The target is the ICEBs1 excisionase from Bacillota.

Target sequence: MHEEFKEGYQEIKDQYFIFVDEVMSMLKVSKGKAYELMRSMNGELKKKGYYTVAGRVPRKYFMERCGVMR

Starting nanobody sequence: EVQLVESGGGLVQPGRSLTLSCAASGFHVIISIMGWYRQAPGKQRELVAAISVLGTKYADSVKGRFTISRDNAKNSIYLQMNSLRPEDTALYYCALDEPRFGSSPGERPIYWGQGTQVTVSS

Here is the predicted structure of the unmutated complex.
């Protein structure tokens, strides 16, 4: 029974940032491509005046960029 | 600089098929919410189909006949239109929906291409 364990980890991640491993999984891309896409999203945020950190993207931004419409 | 270039429109007979293409530049389609809209003369622009990494959405009037798809390598989206009807006659637009996070309220623009005409007539 690992479902509660996985849900707990996803809840924590949803509150903060998304990192390369989850980006690779969600977009089904290589590590290099995932970092390229993350740099692109952080570049957009920098142009809007937000502080960004290499290697991570705000989870809310990622979800609104990629998935809100569903 | 976001650019969206539609192609593939034309004049076709009812019951035939067309494929529309939208080549995108200035952003990555794989991390984007994109769609096809259409506007017939004298009518409001309406959503036809939308796509994101999480799925697709279709207008009721086109379900089962139209299919939206994405080619990440070509940075493009497509609309396969089967069983075309005269009522599908419209100017079709490719669109990019911009995320709200990091935007001011009321500043979420949709970027549009110039459109490609589809005419379904005998």
């Amino acid at each position: 029974m690992h479902e509660e364990f996985k849900e707990g980890y996803q809840e924590i991640k949803d509150q903060y940032f998304i990192f390369v491993d989850e980006v690779m999984s969600m977009l089904k891309v290589s590590k290099g491509k995932a970092y390229e896409l993350m740099r692109s999203m952080n570049g957009e945020l920098k142009k809007k005046g937000y502080y960004t950190v290499a290697g991570r993207v705000p989870r809310k931004y990622f979800m609104e960029r990629c998935g809100v419409m569903r | 600089e976001v650019q969206l270039v539609e192609s593939g429109g034309g004049l076709v007979q009812p019951g035939r098929s067309l494929t529309l293409s939208c080549a995108a530049s200035g952003f990555h389609v794989i991390i984007s919410i994109m769609g096809w809209y259409r506007q017939a003369p004298g009518k409001q622009r309406e959503l036809v189909a939308a796509i994101s990494v999480l799925g697709t959405k279709y207008a009721d009037s086109v379900k089962g006949r139209f299919t939206i798809s994405r080619d990440n390598a070509k940075n493009s989206i497509y609309l396969q239109m089967n069983s075309l009807r005269p009522e599908d006659t419209a100017l079709y637009y490719c669109a990019l929906d911009e995320p709200r996070f990091g935007s001011s309220p009321g500043e979420r623009p949709i970027y549009w291409g110039q459109g490609t005409q589809v005419t379904v007539s005998s």

All structures and effects on binding described here are computed predictions, not laboratory measurements.

What happens if the first round makes the swaps S32D and A50S, numbering the nanobody sequentially? The modelled interaction gets much weaker. The binder's Ser32, in CDR1, normally hydrogen-bonds to target Arg65, while its Ala50 just grazes target Met69. Aspartate might seem a natural partner for arginine, but the variant has no reliable placement, and neither swap can be blamed alone. The starting design remains the running best.

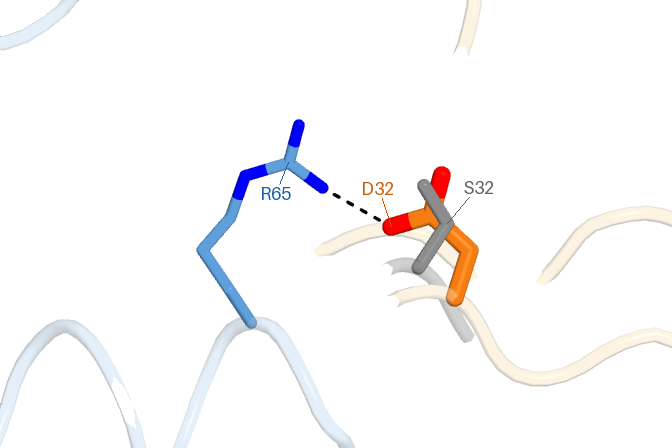
S32D beside target Arg65, with the old side chain in gray, the new one in orange and target residues in blue. The close-ups each come from a single predicted structure, whose polar contacts are dashed; some don't hold up in repeat predictions, and the text doesn't count them.

What about H28L, P99G and F101A together? They are predicted to weaken binding greatly. In the running best, binder His28 rests on target Leu37. In CDR3, Pro99 lies against target Tyr61, Glu64 and Arg65, and Phe101 against target Leu45, Lys60 and Tyr61. Removing these rings probably costs both contact surface and loop stiffness, though no dependable complex emerges to show it.

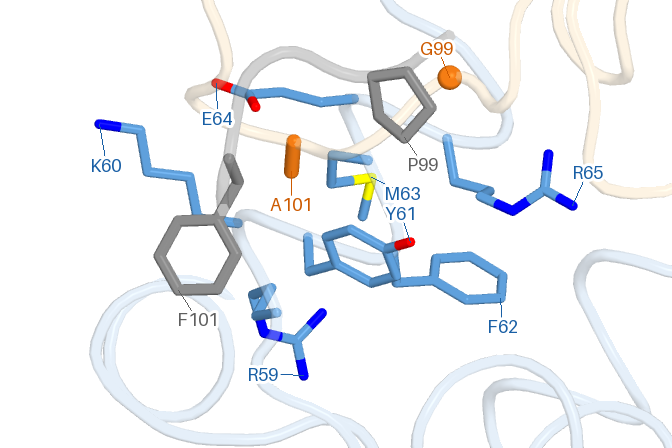
F101A and P99G laid onto the earlier pose, near target Lys60, Tyr61, Glu64 and Arg65.

How does the design respond to L54A with F101Y? Its modelled interaction gets much stronger, and this becomes the running best. Binder Tyr101 keeps the phenylalanine's contacts and adds both packing and a backbone hydrogen bond with target Tyr50. In CDR2, Leu54 lay on target Met26 and Gly67, whereas the smaller Ala54 meets target Val68. The nanobody also shifts, and its Arg100 gains a backbone hydrogen bond to target Glu64. A ring with a polar tip plausibly suits this partly polar patch, but the two swaps share the credit.

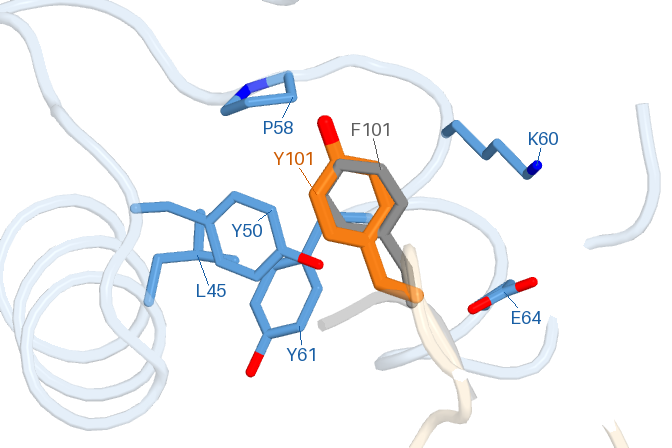
F101Y among target Leu45, Tyr50, Lys60, Tyr61 and Glu64.

And if the next round brings F27Q and Y101W? Predicted binding weakens. Binder Gln27 hydrogen-bonds to target Glu44 and Arg65, where phenylalanine only brushed the latter. The binder's Trp101, however, reaches target Pro58 while giving up Tyr50, Lys60 and Glu64, and a salt bridge from binder Glu98 to target Lys48 disappears. The larger ring may unseat CDR3 by more than the new bonds can repay.

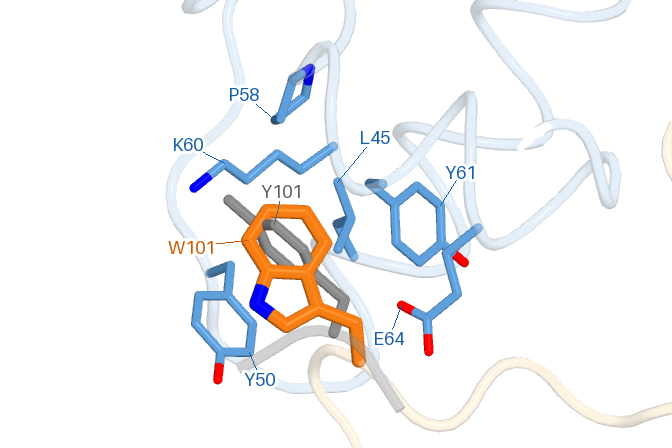
Y101W with target Leu45, Tyr50, Pro58, Lys60, Tyr61 and Glu64.

What do I30Y, I33Y and A54N do? They make the modelled interaction far weaker. Beforehand, the binder's Ile30, Ile33 and Ala54 sit against target Leu37, Gly67 and Val68, respectively. Larger, more polar side chains may crowd these nonpolar contacts, but the variant's position is too uncertain to say where the trouble lies.

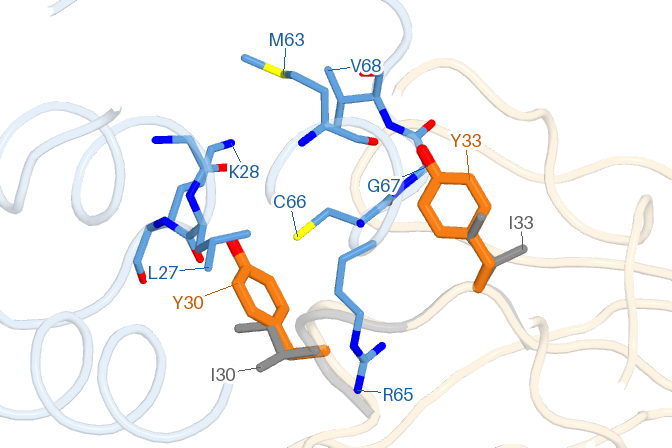
I33Y and I30Y laid onto the earlier pose, near target Leu27, Cys66, Gly67 and Val68.

Where does pairing I30L with S52D lead? Binding is predicted to weaken sharply, with no clear docking arrangement. Binder Ile30 had leaned on target Leu37, and binder Ser52 had skimmed target Cys66 and Gly67. Leucine keeps the size but moves the branch, while aspartate brings a charge beside an uncharged stretch of target. Either could spoil the fit.

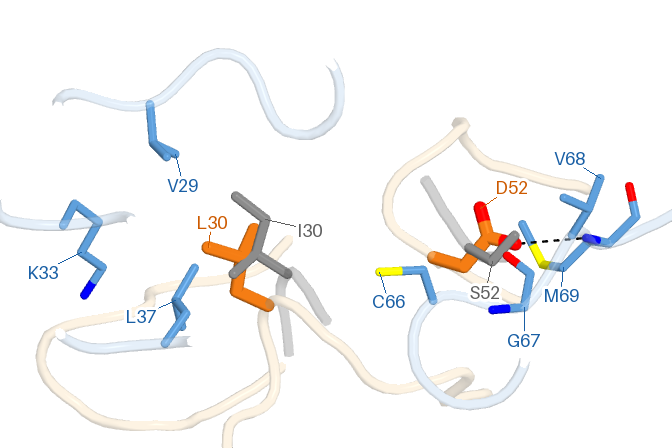
S52D and I30L with target Leu37, Cys66, Gly67 and their neighbours.

How about H28T, S32Y and S52A? The modelled interaction gets much weaker. In the running best, binder His28 hydrogen-bonds to target Glu36 and covers Leu37, binder Ser32 bonds to target Arg65, and binder Ser52 makes only glancing contact. The variant cannot be placed with confidence. Both replacements of Ser32 so far accompany large losses, hinting that a small hydroxyl suits that spot, although neither comes alone.

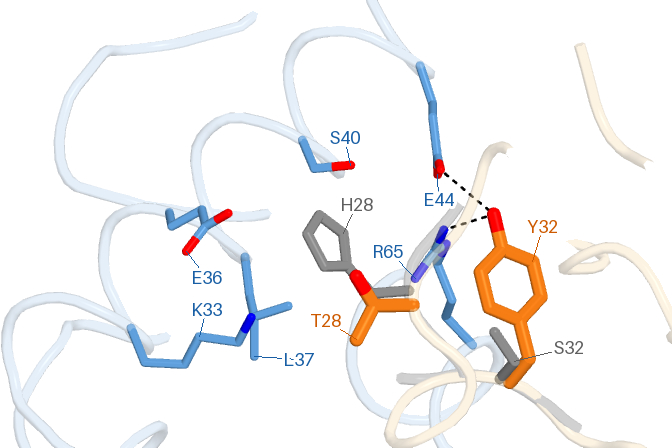
H28T and S32Y near target Glu36, Leu37 and Arg65.

What follows from I30V, I33R and G102S? Predicted binding is far weaker, and no trustworthy pose is found. Valine trims the binder side chain that meets target Leu37, arginine puts a long, charged group where isoleucine met target Gly67, and serine replaces a flexible glycine at the edge of target Tyr50. The arginine is a reasonable suspect, but this round cannot single it out.

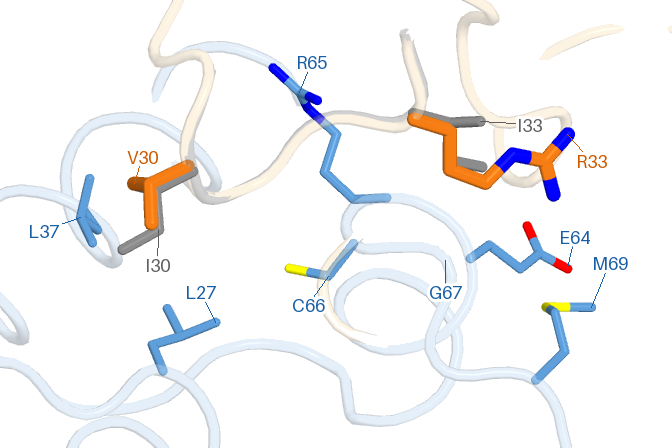
I33R and I30V with target Leu27, Leu37, Arg65 and Gly67.

What comes of combining V53L, D97I and S104P? The modelled interaction gets stronger, and all three swaps enter the running best. Binder Leu53 retains valine's contacts with target Leu27 and Cys66, extends to Val68, and pairs its backbone with that of Cys66 through a hydrogen bond. Binder positions 97 and 104 have no lasting target contact before or after. The gain comes despite losing the salt bridge from binder Glu98 to target Lys48 and the bond from binder Tyr101 to target Tyr50. Leucine may fill the hydrophobic patch better, though changes in CDR3 shape could also contribute.

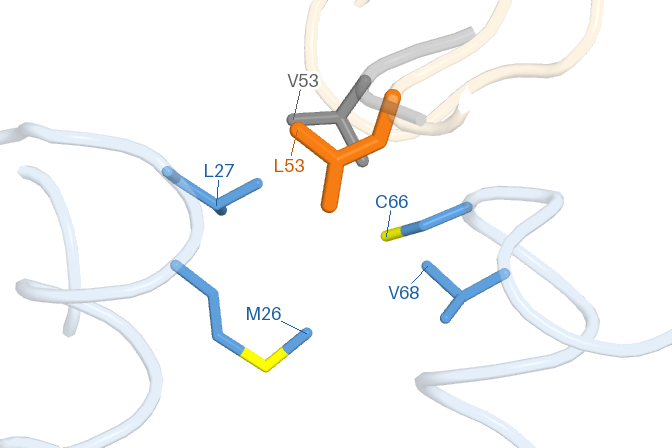
V53L against target Met26, Leu27, Cys66 and Val68.

What if CDR3 now takes R100D, P105S and R108Y? These swaps are predicted to weaken binding. Binder Arg100 had a backbone hydrogen bond to target Glu64; Asp100 instead brings a negative charge close to that glutamate, and binder Tyr101 loses its own bond to it. Repulsion may play a part. The binder's Ser105 and Tyr108 make no steady contact, and the return of its Glu98 salt bridge does not make up the difference.

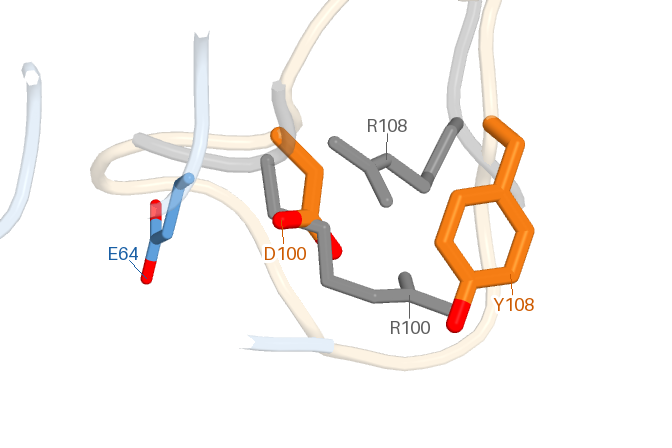
R100D and R108Y with target Glu64.

How do R100D and R108Y fare as a pair? The modelled interaction is much weaker than in the running best. Binder Asp100 merely grazes target Lys48, the bonds from binder positions 100 and 101 to target Glu64 are gone, and binder Pro99 leaves target Tyr61. Comparison with the previous round suggests that P105S softens the loss, though no direct contact explains how.

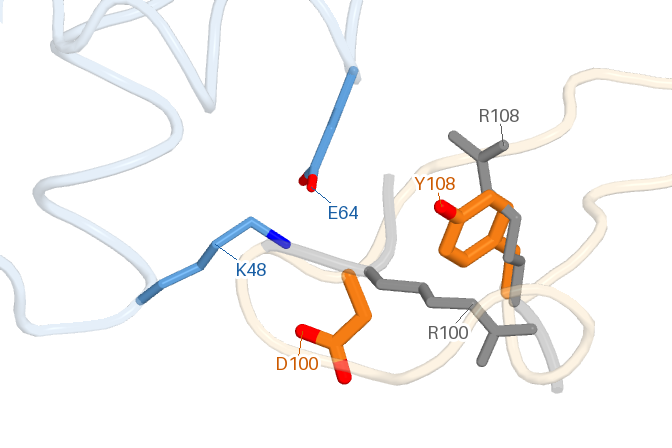
R100D and R108Y with target Lys48 and Glu64.

Which way do I31L, S52A and Y101F move the design? They weaken predicted binding greatly, leaving no convincing pose. Binder Ile31 normally nestles among target Leu37, Met41, Arg65 and Cys66, with a backbone hydrogen bond to Arg65, so even a change of branching might matter. The other swaps each remove a hydroxyl, one near target Cys66 and one near target Tyr50. Chemically modest swaps can evidently be costly in combination.

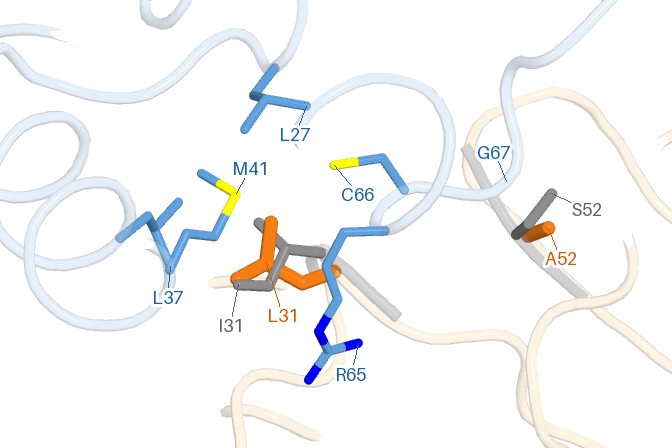
I31L and S52A among target Leu37, Met41, Arg65, Cys66 and Gly67.

What is the effect of I30V with A54S? The modelled interaction gets weaker. Binder Ile30 spans target Leu27 and Leu37, but the shorter valine reaches only Leu37. Binder Ser54, replacing a lightly touching alanine, hydrogen-bonds to the backbone of target Gly67, as binder Ser52 now does too. Such bonds compete with water and may be worth less than the lost hydrophobic contact.

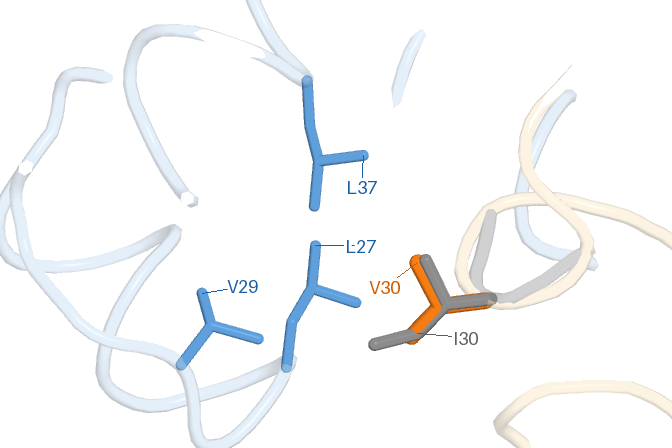
I30V beside target Leu27, Val29 and Leu37.

Suppose R100D comes with E107D: what then? Binding is predicted to weaken. Neither aspartate holds a contact with the target, and binder Glu107 had none to lose. Although binder Tyr101 gains packing against target Glu64, binder Pro99 lifts away from target Tyr61, Glu64 and Arg65. Replacing the binder's Arg100 may therefore disturb the loop around it.

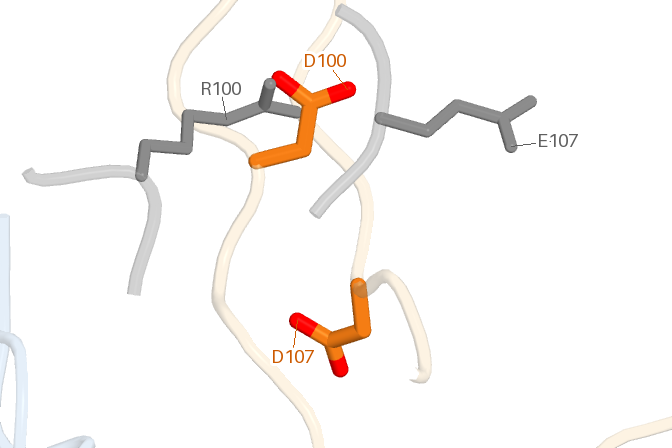
R100D and E107D, with the old binder laid onto the new pose and no target residue close enough to draw.

And R100D, E107D and R108Y all at once? The modelled interaction gets far weaker than in the running best. Binder positions 100 and 101 lose their bonds to target Glu64, and binder Pro99 loses target Tyr61. Only R108Y separates this variant from the previous one, so it appears to deepen the loss. Both arginine and tyrosine there scarcely reach target Glu64, so lost positive charge may matter more than packing.

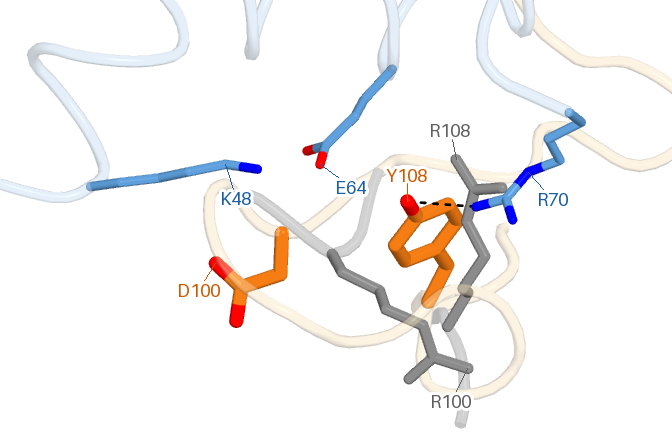
R100D and R108Y with target Lys48, Glu64 and Arg70.

What happens with F27W and I31R in CDR1? Predicted binding weakens drastically, and the nanobody finds no well-defined position. Its Phe27 had only brushed target Arg65, whereas its Ile31 was seated against target Leu37, Met41, Arg65 and Cys66. Arginine would put a positive charge into that largely nonpolar site, beside another arginine. That is a plausible cause, though the bulky tryptophan may contribute.

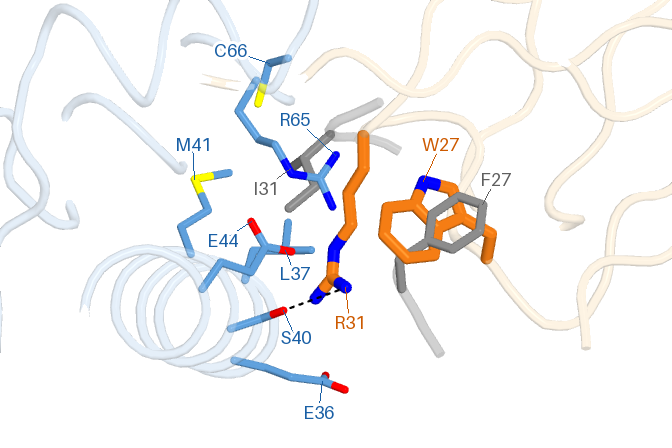
I31R and F27W near target Leu37, Met41, Arg65 and Cys66.

How does a round of H28N and R100K turn out? The modelled interaction gets weaker. Binder His28 lay against target Glu36 and Leu37, and asparagine keeps only Leu37. Binder Lys100 preserves both the positive charge and the backbone hydrogen bond to target Glu64, while binder Ile31 gains contact with target Leu27. Losing the histidine ring may explain the decline, but the lysine cannot be cleared.

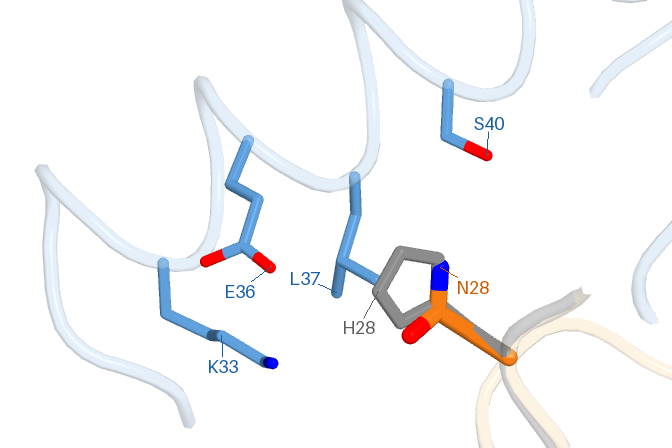
H28N beside target Lys33, Glu36, Leu37 and Ser40.

The best design overall comes from the ninth round. It carries V53L, L54A, D97I, F101Y and S104P, and is predicted to bind much more strongly than the starting nanobody.

Final sequence: EVQLVESGGGLVQPGRSLTLSCAASGFHVIISIMGWYRQAPGKQRELVAAISLAGTKYADSVKGRFTISRDNAKNSIYLQMNSLRPEDTALYYCALIEPRYGSPPGERPIYWGQGTQVTVSS

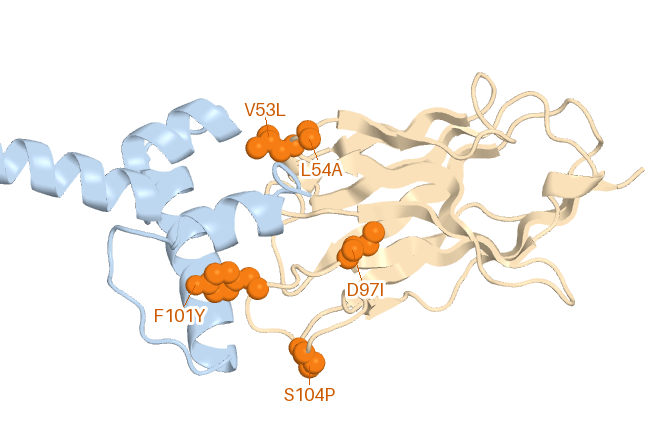
The whole final complex, with the target in pale blue, the binder in pale orange and side chains that differ from the start as orange spheres.

So what does this target want from a binder? In CDR1, the predictions favor isoleucines at 30 and 31 against the hydrophobic surface of target Leu27, Leu37 and Met41, and another at 33 against target Gly67. Binder His28 covers target Glu36 and Leu37, and the small binder Ser32 hydrogen-bonds to target Arg65. In CDR2, they favor leucine at 53, reaching target Leu27, Cys66 and Val68, with alanine beside it. In CDR3, they favor Pro99 against target Tyr61, Arg100 by target Glu64, and Tyr101 among target Leu45, Tyr50, Lys60 and Tyr61.

The predictions argue against enlarging, trimming, rebranching or charging the binder's CDR1 isoleucines, against aspartate at its positions 32, 52 and 100, and against tryptophan at 101 or tyrosine at 108. Because every round combines swaps, these preferences are inferences, but together they favor preserving snug nonpolar packing and the backbone hydrogen bonds to target Glu64, Arg65 and Cys66 over adding polar contacts at the rim.